Student: The target is a PAS domain-containing protein from Myxococcota: MADDVTLQQLVDALPPRIWYLTSNGQDMWCRRPYGFLFSTGQSAEEFAKAMGTGEELFAVGLDVGNLISDEMLDGLRNTAVTRLFIDPAIDPATGDVHGKILRLSPLT

The starting binder is a nanobody: QVQLVESGGGLVQPGGSLRLSCAASGFISRYSAMNWVRQPPGKGLEWVSGIDFFLDLSTYADSVEGRFTIIRDNDKKMVYLQMTSLKTEDTAVYYCAKDSPFILVSPGSRLGFDSEGQGTQVTVSS

In silico complex, binder last:
């Protein structure tokens, strides 16, 4: 609750160009409650490989304001994706995921 | 198609505990997730917790984290929700639901699952 962010605060906290993972070229690949965003396409593809899902994932990059809209935030919240993991990395020794987490405002 | 049957609901006082069970029949692949979702009176569905069969990773909604624990028993094909420190706002019909551990989200996305059970009522009242 205390760290919930507005749309503008979220956009300001992210790089102006960001990447997400997708299997269909359009929709954001997530695991509840997390969505995943990356500062580079390479880090996105490395994370997808480390997750080892067998699914063919690729990174799509765009201006942050074109990805992060009120409508996209509603889609995330409506599917219980309430946290954004920024530049997540998997510790190969433990399998733990590390990175910055931003919490979205809850739906009412 | 898998069939899911919830049980274990009931009436409990605030601060109490309850354990819900979900029995699954049919094939469930390792690329599945099992979820608990709930519907409070007069409200829509709210995701509560999930367990990813691929990584054996448990996740929780902020509202229940630290109080609820999702538990998997592969041998019995059961998933449980251990609820503690129950509050009146936890009153709801609880459903067990199956989907992929990973989802694709678009602006029009809504909460949805491959399969879901009939639900079990949990009432938290003094």
């Amino acid at each position: 609750m205390a760290d919930d962010v507005t749309l503008q605060q979220l956009v300001d906290a992210l790089p102006p160009r960001i990447w997400y993972l997708t299997s269909n070229g359009q929709d954001m690949w997530c695991r509840r409650p997390y969505g995943f965003l990356f500062s580079t396409g390479q880090s996105a593809e490395e994370f997808a490989k480390a997750m080892g899902t067998g699914e063919e994932l690729f990174a799509v990059g765009l201006d942050v304001g074109n990805l992060i809209s009120d409508e996209m935030l509603d889609g995330l919240r409506n599917t219980a994706v309430t946290r954004l993991f920024i530049d997540p990395a998997i510790d190969p020794a433990t399998g733990d995921v590390h990175g910055k987490i931003l919490r979205l405002s809850p739906l009412t | 198609q898998v069939q899911l049957v919830e049980s274990g609901g009931g009436l409990v006082q605030p601060g109490g505990s309850l354990r819900l069970s979900c029995a699954a029949s049919g094939f469930i692949s390792r690329y599945s997730a099992m979820n608990w979702v709930r519907q409070p009176p007069g409200k829509g569905l709210e995701w509560v917790s999930g367990i990813d069969f691929f990584l054996d990773l448990s996740t929780y909604a902020d509202s229940v984290e630290g109080r609820f624990t999702i538990i998997r028993d592969n041998d019995k094909k059961m998933v449980y929700l251990q609820m503690t420190s129950l509050k009146t706002e936890d009153t709801a019909v609880y459903y067990c639901a199956k989907d992929s551990p990973f989802i694709l989200v678009s602006p029009g996305s809504r909460l949805g699952f491959d399969s879901e059970g009939q639900g079990t009522q949990v009432t938290v009242s003094s």

Where do they meet?

Tutor: The binder's long CDR3 loop pairs with the target strand at M28 and C30 and lies against the helical stretch from E71 to T79. Acidic binder residues meet target arginines R31, R32, R83 and R103. Numbering runs sequentially along each chain, without an antibody scheme. Every structure and binding outcome here is predicted, and none is measured.

Student: Binder I103 pairs backbones with target C30 and packs against C30 and R32, while L104 rests on target D27 and W29. What happens to binding with I103Y/L104I?

Tutor: It is predicted to deteriorate sharply. Both new residues merely graze the target, and the backbone bond to C30 disappears. The pair seems to disturb the strand pairing, though neither replacement can be blamed alone.

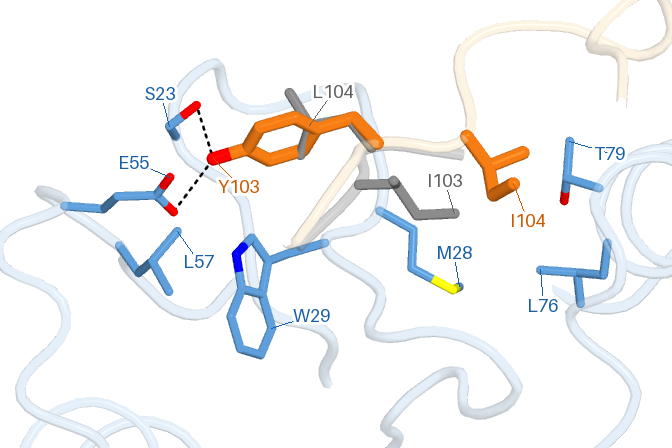
I103Y/L104I, with old side chains gray, new ones orange and target residues, including M28 and W29, blue. Dashes in these pictures mark polar contacts in a single prediction; a bond that most other predictions lack is treated as absent in the text.

Student: Binder L55 skims target R31 and M51; L111 bonds backbone to backbone with target N78 and touches T79. Could L55K/L111W boost predicted affinity?

Tutor: No, binding is predicted to weaken. K55 hydrogen-bonds to the target's M51 backbone and W111 keeps leucine's contacts, but binder F113 leaves target R32. The bulky tryptophan may displace it, although the lysine could also be costly.

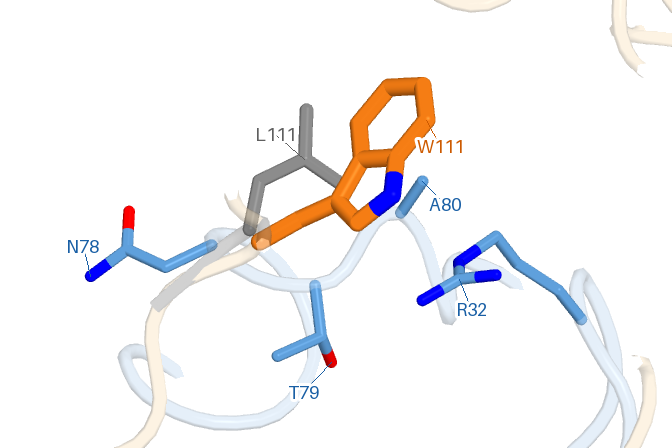
L111W beside target R32, N78, T79 and A80.

Student: Binder S109 brushes target G75, N78 and T79, and F113 leans on target R32. Briefly: S109H/F113Y and binding?

Tutor: Severely impaired, by prediction. This candidate has no reliable placement on the target, so contacts cannot tell us why.

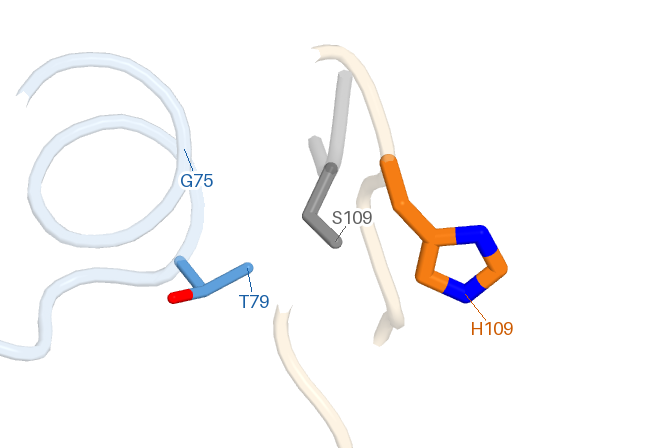
S109H near target G75 and T79.

Student: Binder P107 sits against target E71 and M72. True or false: with P107S, the binder no longer binds as well as the incumbent, our best design so far.

Tutor: True, it is expected to bind far less well, and its docking becomes uncertain. Proline restricts the backbone and offers a nonpolar ring, so serine may sacrifice both loop shape and packing.

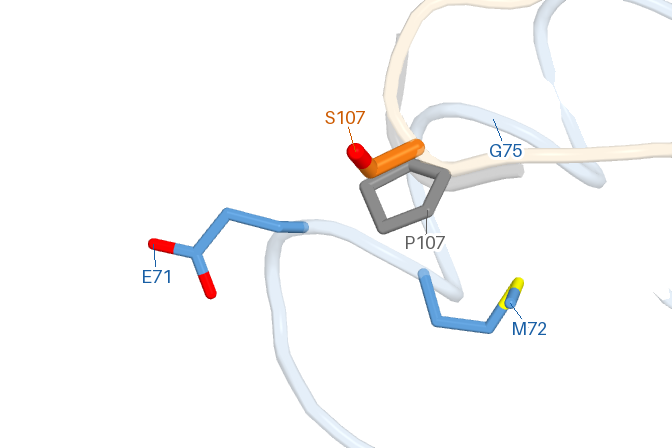
P107S with target E71, M72 and G75.

Student: Back to binder S109 and its faint contact with target G75, N78 and T79. Should I expect S109N to boost binding?

Tutor: No, expect a steep decline. N109 gains a backbone hydrogen bond to target N78 and packs against T79, but binder F102 loses target R31 and M51. The local gain may come from shifting the loop at the expense of its fit elsewhere.

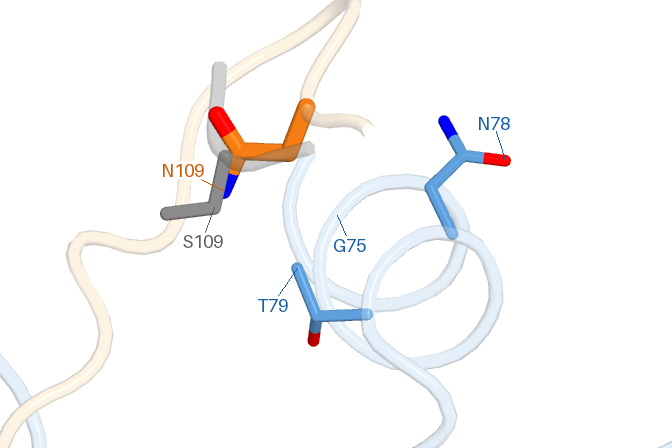
S109N beside target G75, N78 and T79.

Student: Binder R110 only grazes target N78 and T79. What happens with R110H?

Tutor: Modelled binding deteriorates. Histidine makes the same marginal contacts, which explain little. Farther away, a salt bridge forms, but binder F54 loses target T53 and binder T59 loses its hydrogen bond to target R32.

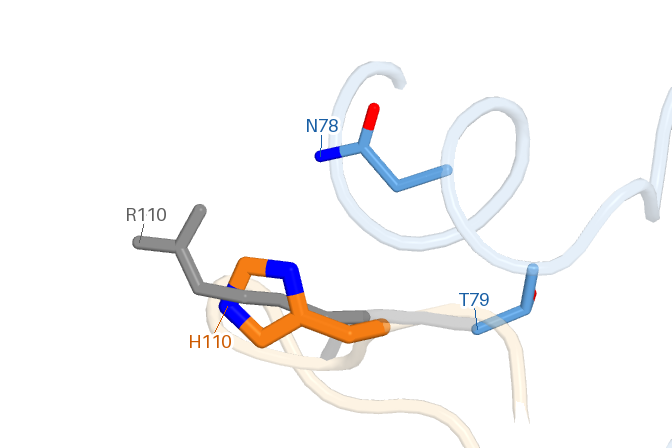
R110H near target N78 and T79.

Student: Binder V105 pairs backbones with target M28 and nestles among C30, M72, G75 and L76. Could V105F strengthen predicted binding?

Tutor: No, binding is expected to weaken greatly, and no dependable pose emerges. A hollow that suits valine is probably too tight for a phenyl ring, even though both are hydrophobic.

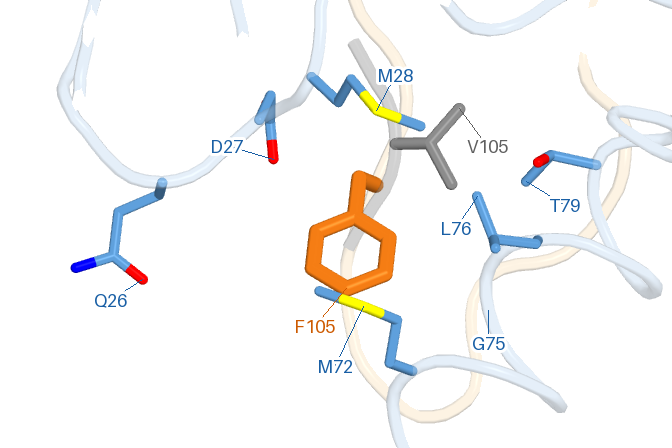
V105F among target M28, M72, G75 and L76.

Student: Binder D99 forms a salt bridge with target R32, and L111 holds target N78 and T79. Briefly: D99E/L111F and binding?

Tutor: A large predicted loss. Those contacts survive, and F111 also reaches target R32. Two enlarged side chains may crowd that arginine, but the contacts show no clear cause.

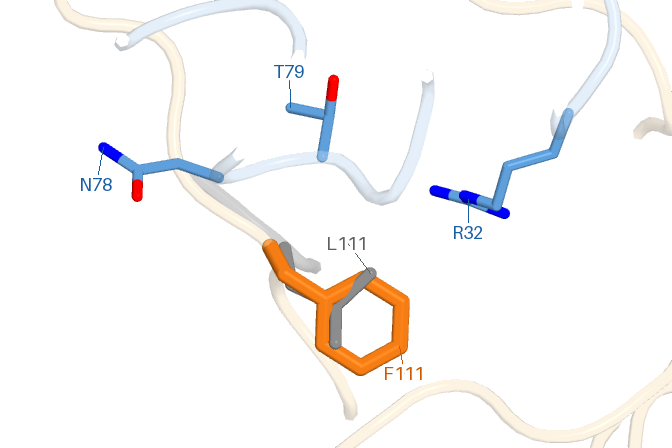
L111F with target R32, N78 and T79.

Student: Take that bridge from binder D99 to target R32 separately. True or false: D99E alone binds less well than the incumbent.

Tutor: True, as modelled, though the drop is smaller than for the pair. The bridge persists, but binder I103 and F113 stop packing against target R32, perhaps because the longer acid repositions it. The comparison suggests L111F adds its own penalty alongside D99E.

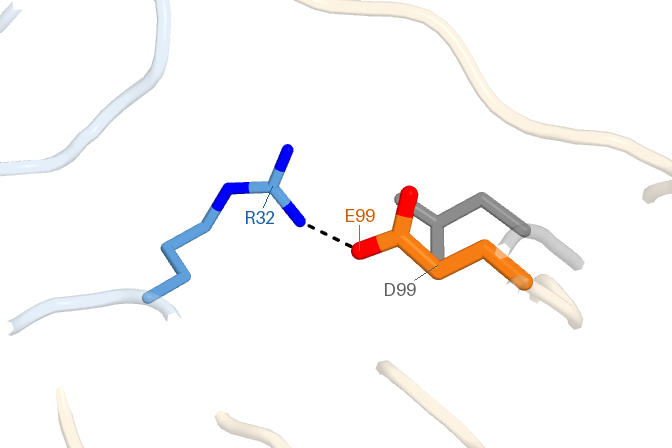
D99E beside target R32.

Student: Binder F102 lies against target W29, R31, M51 and T53. Should I expect F102I to boost binding?

Tutor: Yes, a boost is predicted, and this candidate replaces the starting design as incumbent. I102 keeps target W29 and T53 and reaches L57, while binder F54 and L55 take up target M51. The smaller, branched side chain may let neighboring loops settle better, despite some lost polar contacts.

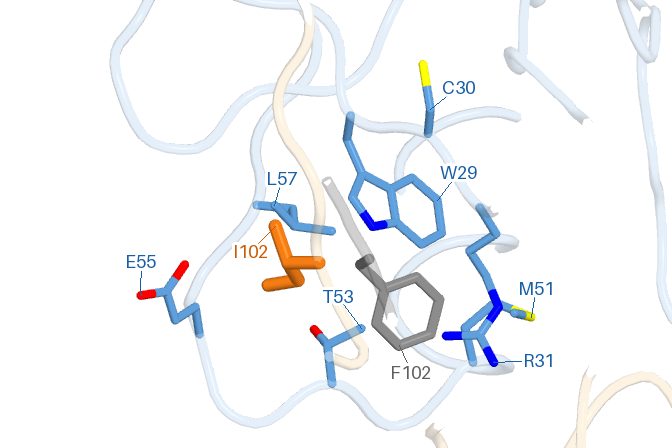
F102I among target W29, R31, M51, T53 and L57.

Student: Binder T59 now rests on target P33 and Y34. What happens when the binder carries T59V?

Tutor: Computed binding deteriorates. Valine keeps only P33, and backbone hydrogen bonds to target W29 and R31 vanish elsewhere, although salt bridges to R83 form. Since threonine and valine are similar in size, the hydroxyl may help set the binder's position.

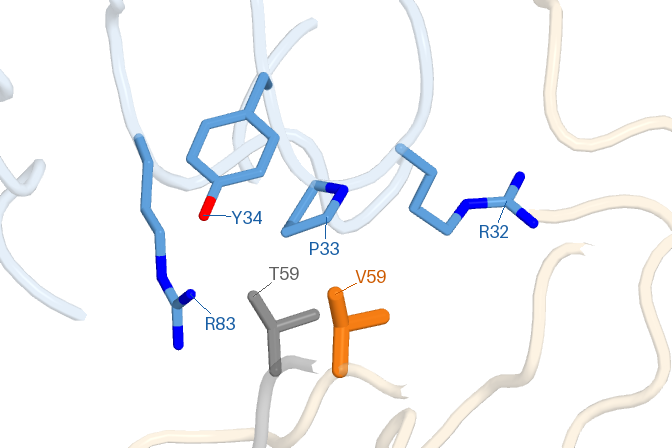
T59V near target R32, P33, Y34 and R83.

Student: Binder M34 has no lasting target contact, and I102 touches target W29, T53 and L57. Could M34L/I102F raise modelled affinity?

Tutor: No, it is predicted to fall. L34 also stays out of the interface, while the restored phenylalanine trades target L57 for R31. That fits the earlier preference for isoleucine, though M34L may contribute.

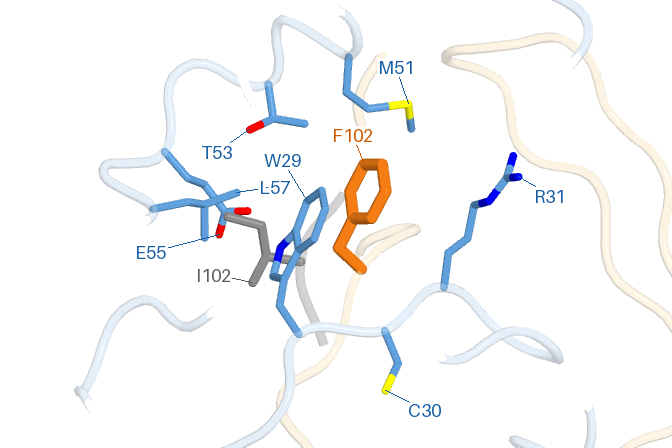
I102F with target W29, R31, T53 and L57.

Student: Binder Y31 makes a backbone hydrogen bond to target R31 and lies on M51 and G52; F54 touches target A50 and M51. Briefly: Y31K/F54L and binding?

Tutor: A predicted improvement, so both join F102I in the incumbent. K31 keeps the backbone bond, adds a hydrogen bond to the target's G52 backbone and touches T53. L54 packs against target R31 and M51, and binder S32 gains a backbone bond to R31. Shedding aromatic bulk may allow a closer fit, but the credit cannot be divided.

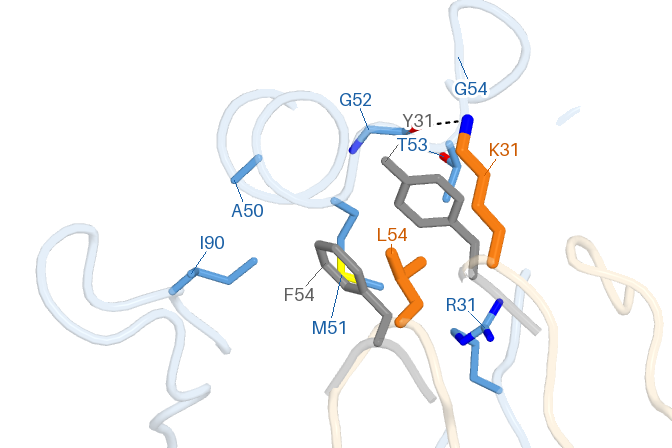
Y31K/F54L around target R31, A50, M51, G52 and T53.

Student: Binder K31 thus engages target R31, G52 and T53. True or false: with K31G, binding falls below the incumbent's.

Tutor: False; predicted binding is about level, and the incumbent keeps K31. Glycine retains only the backbone bond to target R31, so the lysine side chain seems dispensable. The previous gain may owe more to L54 or to removing tyrosine.

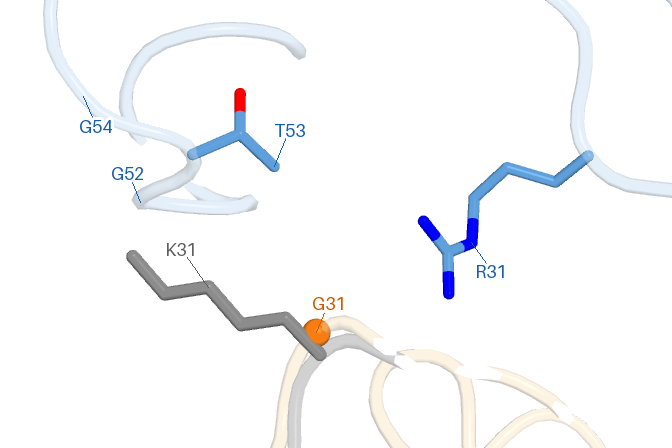
K31G near target R31, G52 and T53.

Student: Binder S106 lightly brushes target D27, M72 and G75. Should I expect S106G to boost binding?

Tutor: Yes, a boost is expected, and S106G enters the incumbent. Glycine's own contacts stay faint, but binder L104 gains target N24, and V105 exchanges target M72 for T79. Glycine's backbone freedom may help these neighbors seat themselves.

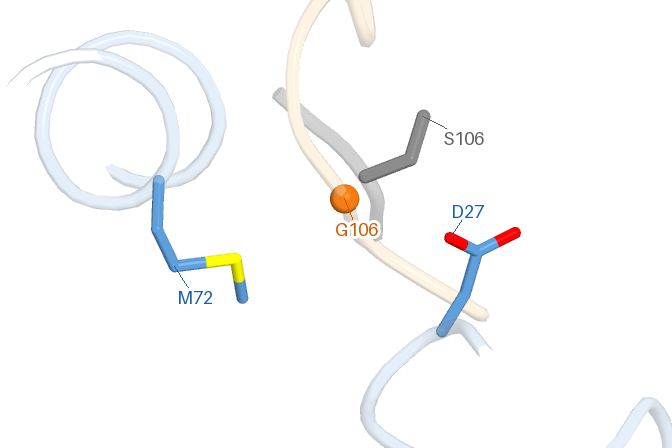
S106G beside target D27 and M72.

Student: Binder D52 forms a salt bridge with target R31, while S109 still skims target G75, N78 and T79. Could D52E/S109K tighten predicted binding?

Tutor: No, binding is predicted to drop substantially. K109 bridges to target D27, but E52 loses steady contact, and binder S32 and L54 also let go of target R31. New salt bridges apparently cannot compensate for that cluster, though either replacement could be responsible.

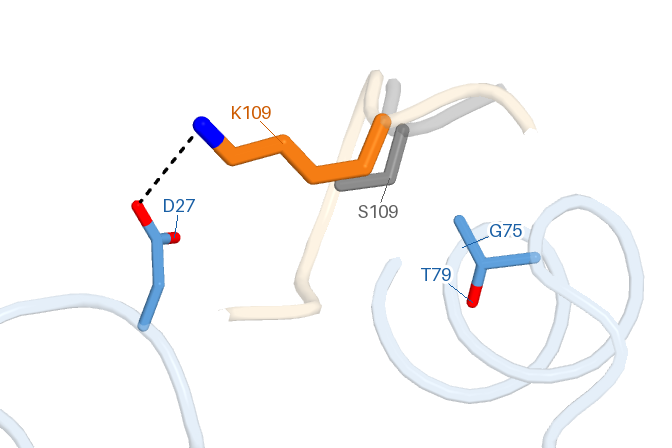
S109K with target D27, G75 and T79.

Student: Binder L55 rests against target F36 and M51, and F113 against target R32. Briefly: L55Y/F113R and binding?

Tutor: Heavily impaired, in the prediction. Neither new residue keeps a stable contact, and binder L54 loses target R31 and M51. Tyrosine may be too large for its patch, and arginine may be repelled by target R32; the two effects are not separated.

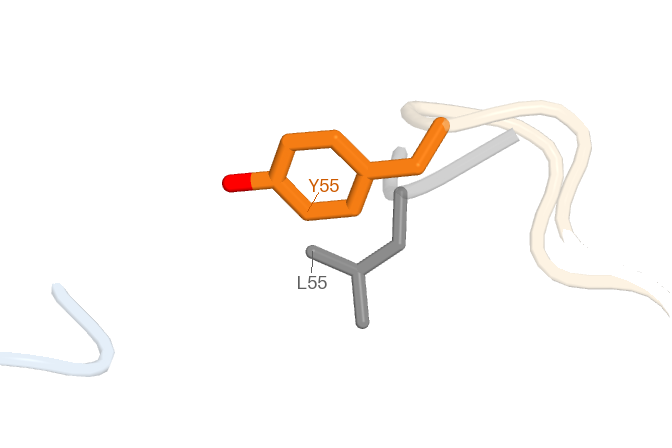
L55Y, with the old binder overlaid on the new pose and no target residue close enough to draw.

Student: Which design comes out best overall?

Tutor: The one carrying Y31K/F54L/F102I/S106G, with a confidently modelled interface and far better predicted binding than the start: QVQLVESGGGLVQPGGSLRLSCAASGFISRKSAMNWVRQPPGKGLEWVSGIDFLLDLSTYADSVEGRFTIIRDNDKKMVYLQMTSLKTEDTAVYYCAKDSPIILVGPGSRLGFDSEGQGTQVTVSS

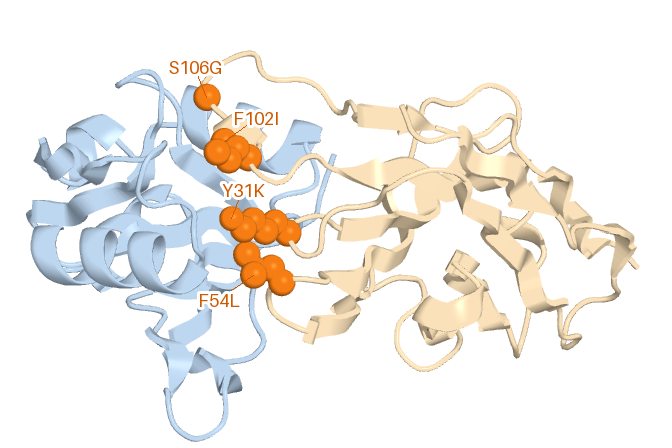
The final complex, with the target pale blue, the binder pale orange and side chains that differ from the start as orange spheres.

Student: So what does this target want from a binder?

Tutor: The predictions favor a CDR3 that pairs backbones with it: binder I103 with target C30, V105 with M28, and L111 with N78. Around those bonds, they favor moderately sized nonpolar side chains, including binder I102 and L104 on target W29 and a compact V105, followed by flexible G106 and rigid P107.

At the target's arginines, they favor short acids with nonpolar neighbors: binder D52 and L54 at R31, and binder D99 and F113 at R32. Binder L55 covers target F36 and M51, threonine suits binder position 59, and position 31 seems to need only its backbone.

They argue against an aromatic ring at binder 102 or 105, a longer acid at 99, serine at 107 and histidine at 110. Every candidate enlarging S109 or L111 also fares worse, though mostly alongside another replacement. Extra bulk or an extra salt bridge appears to count for less than preserving the fit along the target's M28 to R32.